# Side-chain variants of a minibinder against a VRR-NUC domain-containing protein

The target is a VRR-NUC domain-containing protein.

Target sequence: MMSEKAFENKIKKFLKEKGCYFLKYNPEYFGIKGTPDLLICCNGYFLGIEVKRETGKPSKLQLKKIEEIKNAGGIAMVLYPSGFEKFKKLIEELWNE

Starting binder sequence: NELIDFLRGMREGLRRFLRKAEPRAERRVNIMAKFARMLVAAAQRRLSEAGAEEELREVDRLARELARLAREALRRIRRRARQ

Computed backbone of the complex, before any changes:
């Protein structure tokens, strides 16, 4: 089973190869809890991704923040290893827009 | 600096929204502007505490540019949405 850290590193490698901008969110530094772990700017689109290992459970606050981003017009999700191929296709589609 | 690079990426995104001014992009500009302000505030706080004056000046420049681009993009988008 892939650890959350290993999966996060895999995501970062893909984003770097695609030329997306990303930032690891640190609540100690930024002061706001529940914001997705990984902020992404890809071809002008803003995404917030909560990275989880396959058995991980997002907190209620994390889910609320994801919904807030989506309601504001952004893209946000909880991303598991099983969803990585679909996520890669989404990123590639953003470059076609 | 990873945060400065991310802010520069947001700048390029806002430049794109300003050029295209598509009516459907209003909410995307709003979310980018909101997070840009949050990230700038955090960066200014940390860079000031660290005495990182050159990085702080760059963040200050980016903050002004991001705010200007967001306002102008919203103005153009809203104008086109009314037409």
């Amino acid at each position: 089973m892939m650890s959350e850290k290993a999966f996060e590193n895999k995501i970062k490698k893909f984003l770097k190869e695609k030329g997306c901008y990303f930032l690891k969110y640190n609540p100690e530094y930024f002061g706001i809890k529940g914001t997705p772990d990984l902020l992404i700017c890809c071809n002008g689109y803003f995404l917030g991704i909560e990275v989880k290992r396959e058995t991980g459970k997002p907190s209620k606050l994390q889910l609320k923040k994801i919904e807030e981003i989506k309601n504001a017009g952004g893209i946000a999700m909880v991303l598991y290893p099983s969803g990585f191929e679909k996520f890669k296709k989404l990123i590639e589609e953003l470059w076609n827009e | 600096n990873e945060l400065i690079d991310f802010l520069r990426g947001m700048r390029e995104g806002l430049r794109r929204f300003l050029r295209k001014a598509e009516p459907r992009a209003e909410r995307r500009v709003n979310i980018m502007a909101k997070f840009a302000r949050m990230l700038v505030a955090a960066a200014q706080r940390r860079l000031s505490e660290a005495g990182a004056e050159e990085e702080l000046r760059e963040v200050d420049r980016l903050a002004r540019e991001l705010a200007r681009l967001a306002r102008e993009a919203l103005r153009r988008i809203r104008r086109r949405a009314r037409q």

Every structure and outcome here reflects a computed view of the interface, and none comes from a laboratory measurement.

## 1. Leu39Phe

Leu39Phe, in the binder's second helix, ranks lower than the starting design, which remains the parent. The leucine lies against target Leu23, Phe30 and Leu39. Phenylalanine keeps these partners and also reaches target Phe46, but binder Met10 then loses Phe46 and binder Phe35 loses target Ile69, while other contacts shift around the edges. The larger ring probably finds room only at its neighbours' expense.

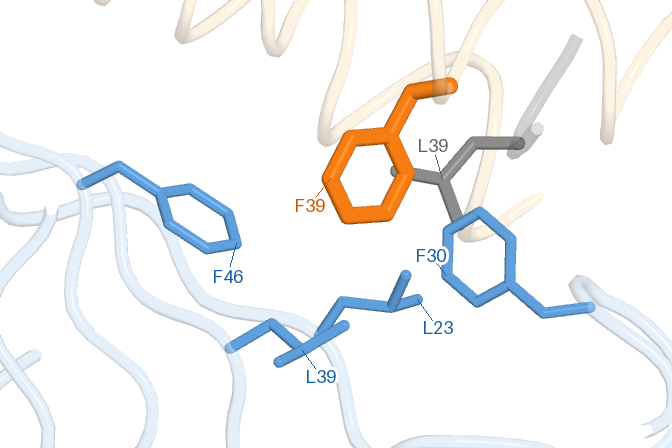
Leu39Phe, with the old side chain in gray, the new one in orange, and target Leu23, Phe30, Leu39 and Phe46 in blue. Here and below, any dashes link polar atoms that lie close in one sampled model; the text goes by what most predictions agree on, which may be fewer bonds.

## 2. Arg28Trp

Arg28Trp, also in helix 2, is predicted to destabilize the complex and is set aside. The arginine rests on target Tyr45 and hydrogen-bonds to it. Tryptophan gives up that bond and spreads over target Tyr45, Phe46, Gly74 and Ile75. Since the broader contact does not pay off, polar character may matter more here than covered surface.

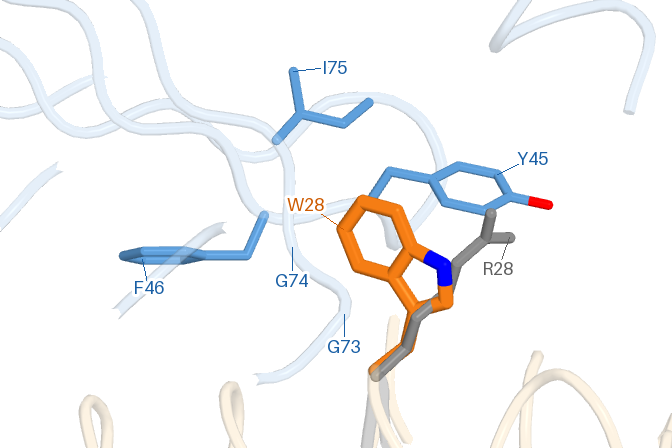
Arg28Trp beside target Tyr45, Phe46, Gly73, Gly74 and Ile75.

## 3. Glu2Trp

Glu2Trp, at the start of helix 1, is predicted to be very harmful, so the parent is unchanged. The glutamate touches target Leu23, which might seem to invite a hydrophobic replacement. With tryptophan, however, the binder can no longer be placed reliably on the target. Added bulk or lost charge could be responsible, but there are no trustworthy new contacts to tell us.

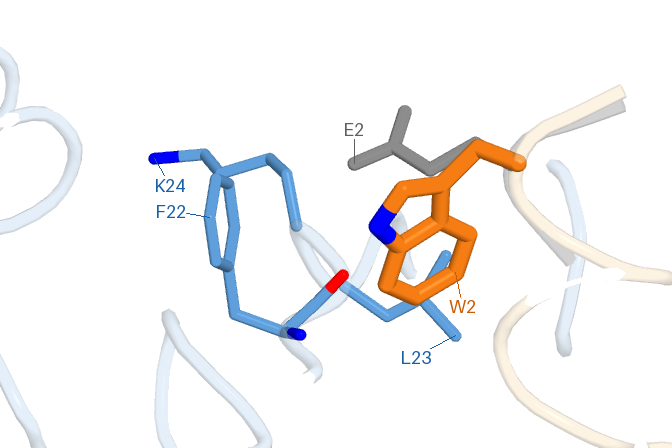
Glu2Trp superimposed on the parent's pose, near target Phe22, Leu23 and Lys24.

## 4. Arg27Lys

Arg27Lys is predicted to stabilize the complex, and this variant becomes the parent. From helix 2, the arginine lies over target Ala72 and Gly73 and donates a hydrogen bond to the backbone of target Asn71, near the end of a helix. Lysine keeps the charge and the packing, though it lacks the bond in this model. Meanwhile binder Met32 picks up target Cys41 and Gly44, so the slimmer side chain may let helix 2 settle more snugly.

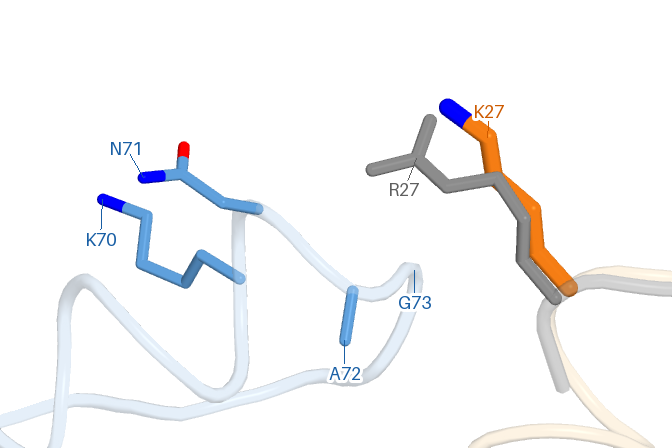
Arg27Lys alongside target Lys70, Asn71, Ala72 and Gly73.

## 5. Glu2Asp and Arg28Ile

Together, Glu2Asp and Arg28Ile rank far lower than the parent, and neither is kept. In the parent, binder Glu2 touches target Leu23 and binder Arg28 leans on target Tyr45, whereas the variant has no dependable binding arrangement. Aspartate preserves the charge with a shorter reach, and isoleucine replaces a long, charged side chain with a branched hydrocarbon. Either could do the damage, and this variant cannot separate them.

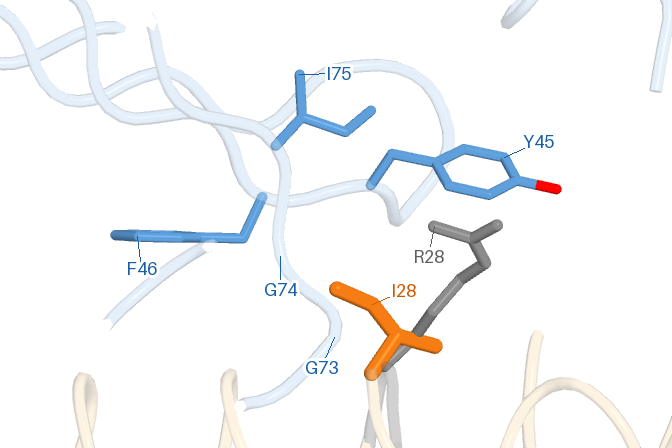
Arg28Ile overlaid on the parent's pose, with target Tyr45, Phe46, Gly73, Gly74 and Ile75.

## 6. Phe35Gln

Phe35Gln, midway along helix 2, is predicted to be harmful and is dropped. The phenylalanine sits on a hydrophobic patch formed by target Phe46 and Ile69, of which glutamine reaches only Phe46. Binder Lys27 also comes away from target Ala72, and binder Leu39 from target Leu23. A flexible amide is probably a poor cover for this greasy surface, and the losses on either side suggest that the ring helps seat the helix.

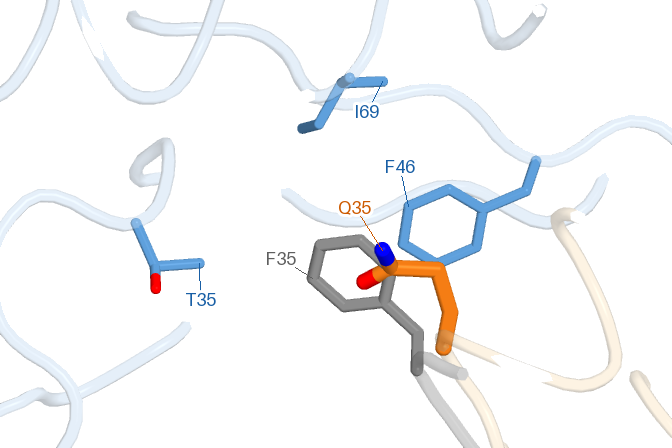
Phe35Gln facing target Thr35, Phe46 and Ile69.

## 7. Phe35Trp

Phe35Trp is predicted to stabilize the complex greatly, and it joins Lys27 in the new parent. Tryptophan retains target Phe46 and Ile69 and extends to target Thr35 and Leu39. A helical turn away, binder Ile31 gains target Gly73. The indole appears to fill space that phenylalanine leaves open, and unlike the larger ring at binder position 39, it costs no contacts elsewhere. Taken with the glutamine variant, this points to a site suited to a large aromatic group.

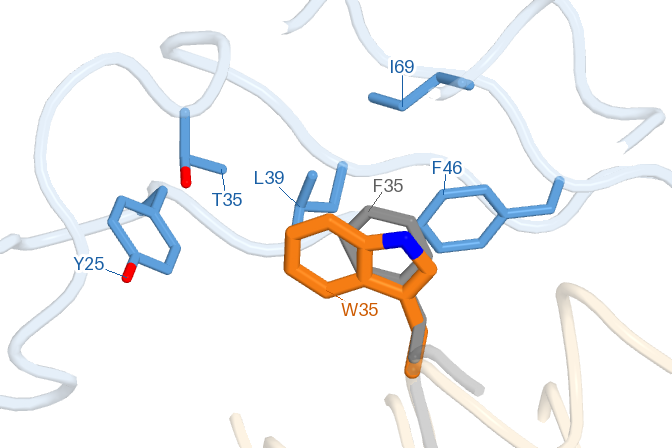
Phe35Trp among target Tyr25, Thr35, Leu39, Phe46 and Ile69.

## 8. Glu12Met and Arg28Asn

The pair Glu12Met and Arg28Asn is predicted to be harmless but brings no gain, so the parent stands. In helix 1, Glu12 hydrogen-bonds to target Tyr21, while methionine finds no lasting partner. Asparagine at position 28 stays against target Tyr45 and adds hydrogen bonds to the backbone of target Gly44 and Phe46, a natural role for a short amide. Elsewhere, binder Phe17 gains target Tyr45 and binder Ile31 loses target Gly73. These gains and losses may cancel, or each mutation may simply matter little.

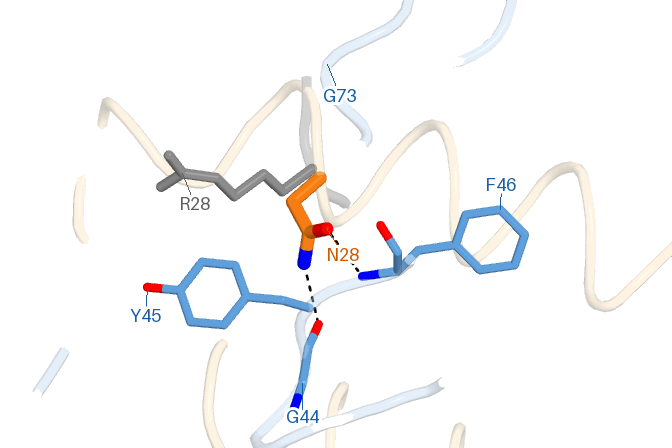
Arg28Asn next to target Gly44, Tyr45, Phe46 and Gly73.

## 9. Arg28Leu

With Arg28Leu the design ranks far lower, and the parent keeps its arginine. Leucine leaves target Tyr45 and touches target Ala72 instead. Binder Arg16 loses both its hydrogen bond and its packing with target Asn43, and binder Ile31 loses target Phe46, which suggests that the binder has shifted. Every variant so far with a hydrophobic residue at position 28 ranks lower, while the one with asparagine holds level. A plausible reading is that the nearby target backbone and tyrosine hydroxyl favor a polar neighbour.

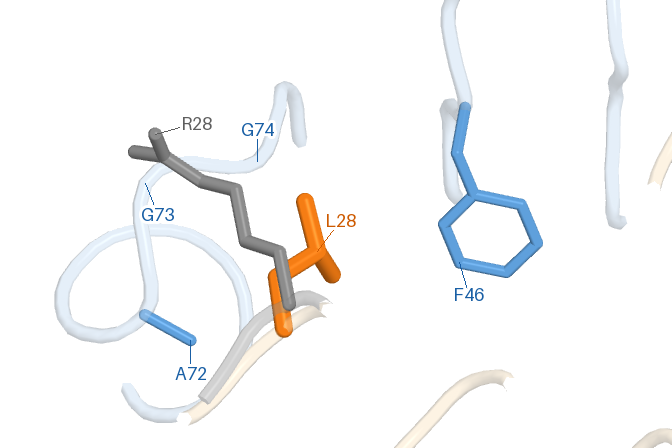
Arg28Leu with the parent binder superimposed on the variant's pose, near target Phe46, Ala72, Gly73 and Gly74.

## 10. Arg16Ile and Phe17Leu

Arg16Ile and Phe17Leu, adjacent in helix 1, are predicted to be helpful as a pair, and both pass into the parent. Arg16 lies against target Asn43 and hydrogen-bonds to it and to the backbone of target Glu97. Isoleucine keeps only the packing on Asn43, and leucine covers target Gly44 as phenylalanine does. The bond from binder Glu12 to target Tyr21 also disappears.

These contacts do not explain the improvement. Compact aliphatic side chains may fit this target loop better, and exposed hydrogen bonds are often worth little because water competes for them. Neither mutation can be credited alone.

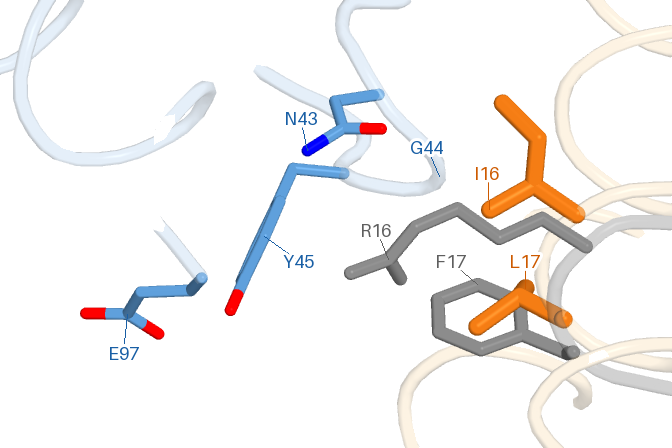
Arg16Ile and Phe17Leu by target Asn43, Gly44, Tyr45 and Glu97.

## 11. Phe6Lys and Arg46Glu

Combining Phe6Lys with Arg46Glu is predicted to destabilize the complex severely, and the parent is retained. From helix 1, Phe6 lies across the target's strands, touching Tyr21, Phe22, Leu23, Leu39, Ile40 and Cys41. From helix 2, Arg46 rests on target Tyr29 and bonds to the backbone of target Glu28 and Tyr29.

The variant's position on the target is too uncertain to interpret. Lysine would bring a charge onto a hydrophobic surface, and glutamate cannot donate hydrogen bonds to backbone carbonyls, so either mutation could contribute.

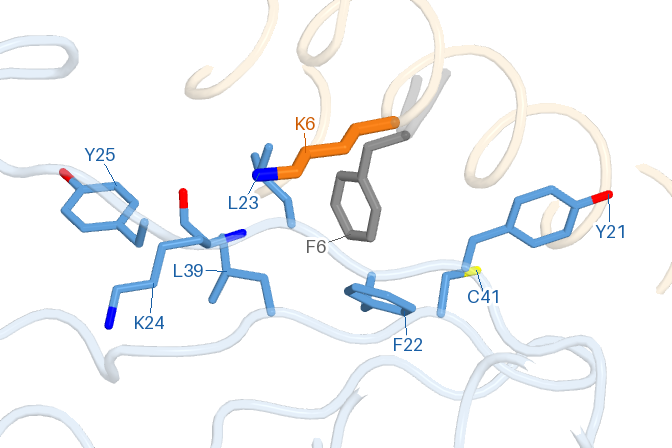
Phe6Lys placed in the parent's pose, among target Tyr21, Phe22, Leu23, Leu39 and Cys41.

## 12. Lys27Asp

Lys27Asp ranks about level with the parent and is not adopted. In the current parent, lysine bonds to the backbone of target Asn71 and lies over target Ala72 and Gly73. Aspartate only grazes the latter two, and binder Arg46 loses its backbone bonds to target Glu28 and Tyr29. Tolerance of a charge reversal argues that a positive charge is dispensable here. The earlier gain from lysine may owe more to removing arginine's bulky end group.

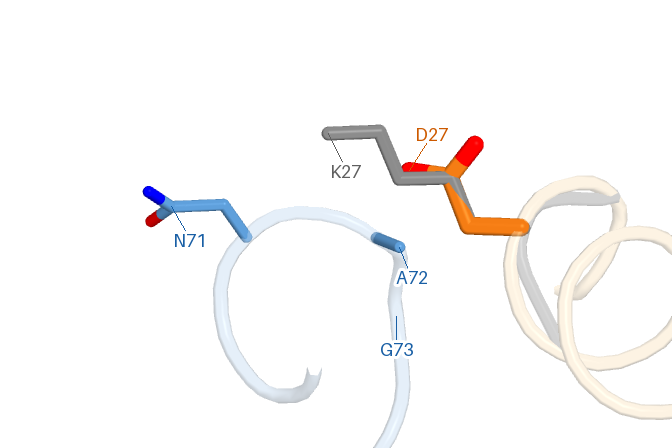
Lys27Asp opposite target Asn71, Ala72 and Gly73.

## 13. Phe6Tyr

Phe6Tyr leaves the predicted stability essentially unchanged, so phenylalanine stays. Tyrosine covers the same target residues, Tyr21 to Leu23 and Leu39 to Cys41, although binder Trp35 slips off target Ile69. The shared aromatic ring seems to do the work, with the hydroxyl accommodated but adding no evident benefit.

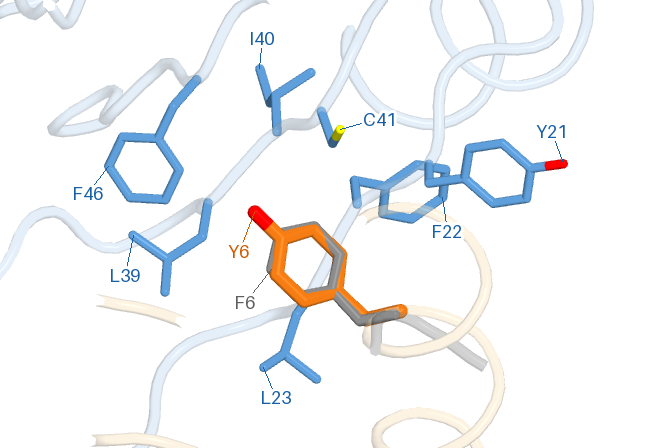
Phe6Tyr with target Tyr21, Phe22, Leu23, Leu39, Ile40, Cys41 and Phe46.

## 14. Ile31Leu

Ile31Leu, in helix 2, is predicted to be harmless, though it does not displace the parent. Isoleucine touches target Phe46, Ile69, Ala72, Gly73 and Gly74, while leucine keeps only Phe46 and Ala72. Binder Met32 loses target Gly44 and binder Trp35 loses target Ile69, but binder Arg28 gains a bond to the Gly44 backbone. That bond, or leucine's greater preference for helices, may offset the thinner packing.

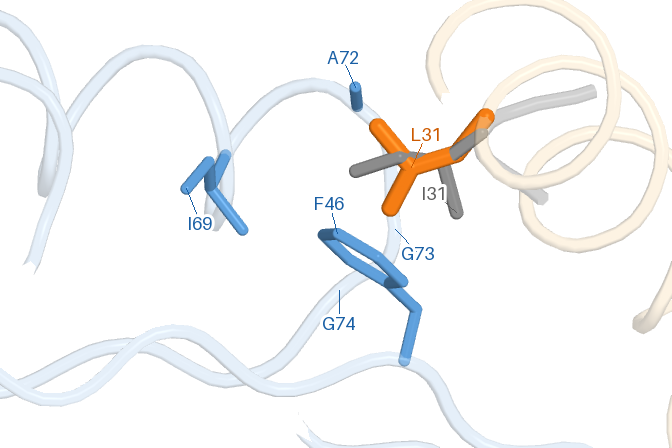
Ile31Leu beside target Phe46, Ile69, Ala72, Gly73 and Gly74.

## 15. Met38Ser

Met38Ser is predicted to be neither helpful nor harmful, and the parent keeps methionine. This helix 2 side chain lies against Ile32 in a target loop, which the short, polar serine scarcely reaches. Nothing else changes at the interface, so this hydrophobic contact probably contributes little.

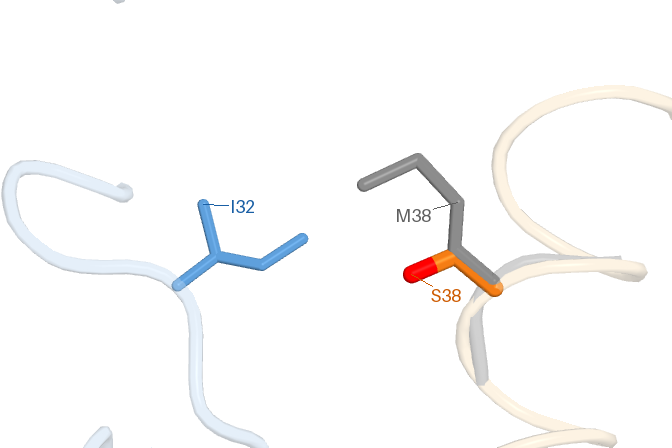
Met38Ser near target Ile32.

## 16. Arg46Lys

Arg46Lys ranks about the same as the parent and is not carried forward. Lysine still rests on target Tyr29 but lacks arginine's bonds to the backbone of target Glu28 and Tyr29. Binder Leu39 also loses touch with target Leu23 and Phe30. As with Lys27Asp, those backbone bonds appear expendable, and a long, positively charged side chain against Tyr29 may be enough.

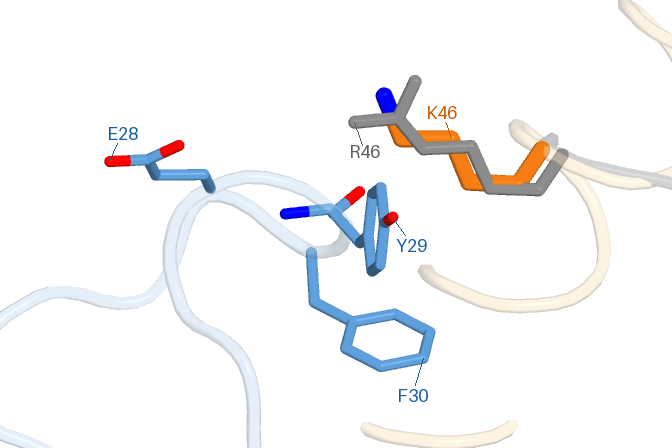
Arg46Lys alongside target Glu28, Tyr29 and Phe30.

## The best design

The best design overall is variant 10, which carries Arg16Ile, Phe17Leu, Arg27Lys and Phe35Trp. It ranks far higher than the starting design, and its interface is predicted with confidence.

Final binder sequence: NELIDFLRGMREGLRILLRKAEPRAEKRVNIMAKWARMLVAAAQRRLSEAGAEEELREVDRLARELARLAREALRRIRRRARQ

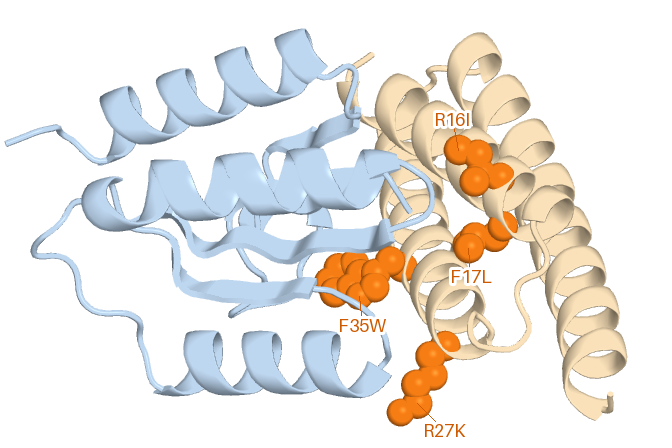
The whole final complex, with the target in pale blue, the binder in pale orange, and Arg16Ile, Phe17Leu, Arg27Lys and Phe35Trp as orange spheres.

## What this target wants from a binder

The predictions favor two helices covering the hydrophobic face around target Leu23, Leu39, Phe46 and Ile69. The clearest preference is for tryptophan at binder position 35. Position 6 appears to be another anchor, where phenylalanine and tyrosine serve about equally well. Binder Leu3, Met10, Ile31, Met32, Leu39 and Ala42 complete the modelled packing, with leucine preferred over phenylalanine at 39.

Around that core, position 28 is best kept polar, as arginine or possibly asparagine, which appears only alongside another mutation. Isoleucine and leucine at binder positions 16 and 17 are favored as a pair against the target's Asn43 and Gly44 loop. Other binder positions allow more freedom: 27 prefers lysine to arginine but accepts aspartate, 31 accepts leucine, 38 serine and 46 lysine.

The predictions argue against hydrophobic residues at 28, glutamine at 35 and the combination of Lys6 with Glu46. Binder Glu2 is safest left alone, since both variants that alter it lose a reliable pose, although one also changes position 28. Extra contacts alone are a poor guide on this target, and added bulk is favored where it extends the hydrophobic core without costing neighbouring residues their partners.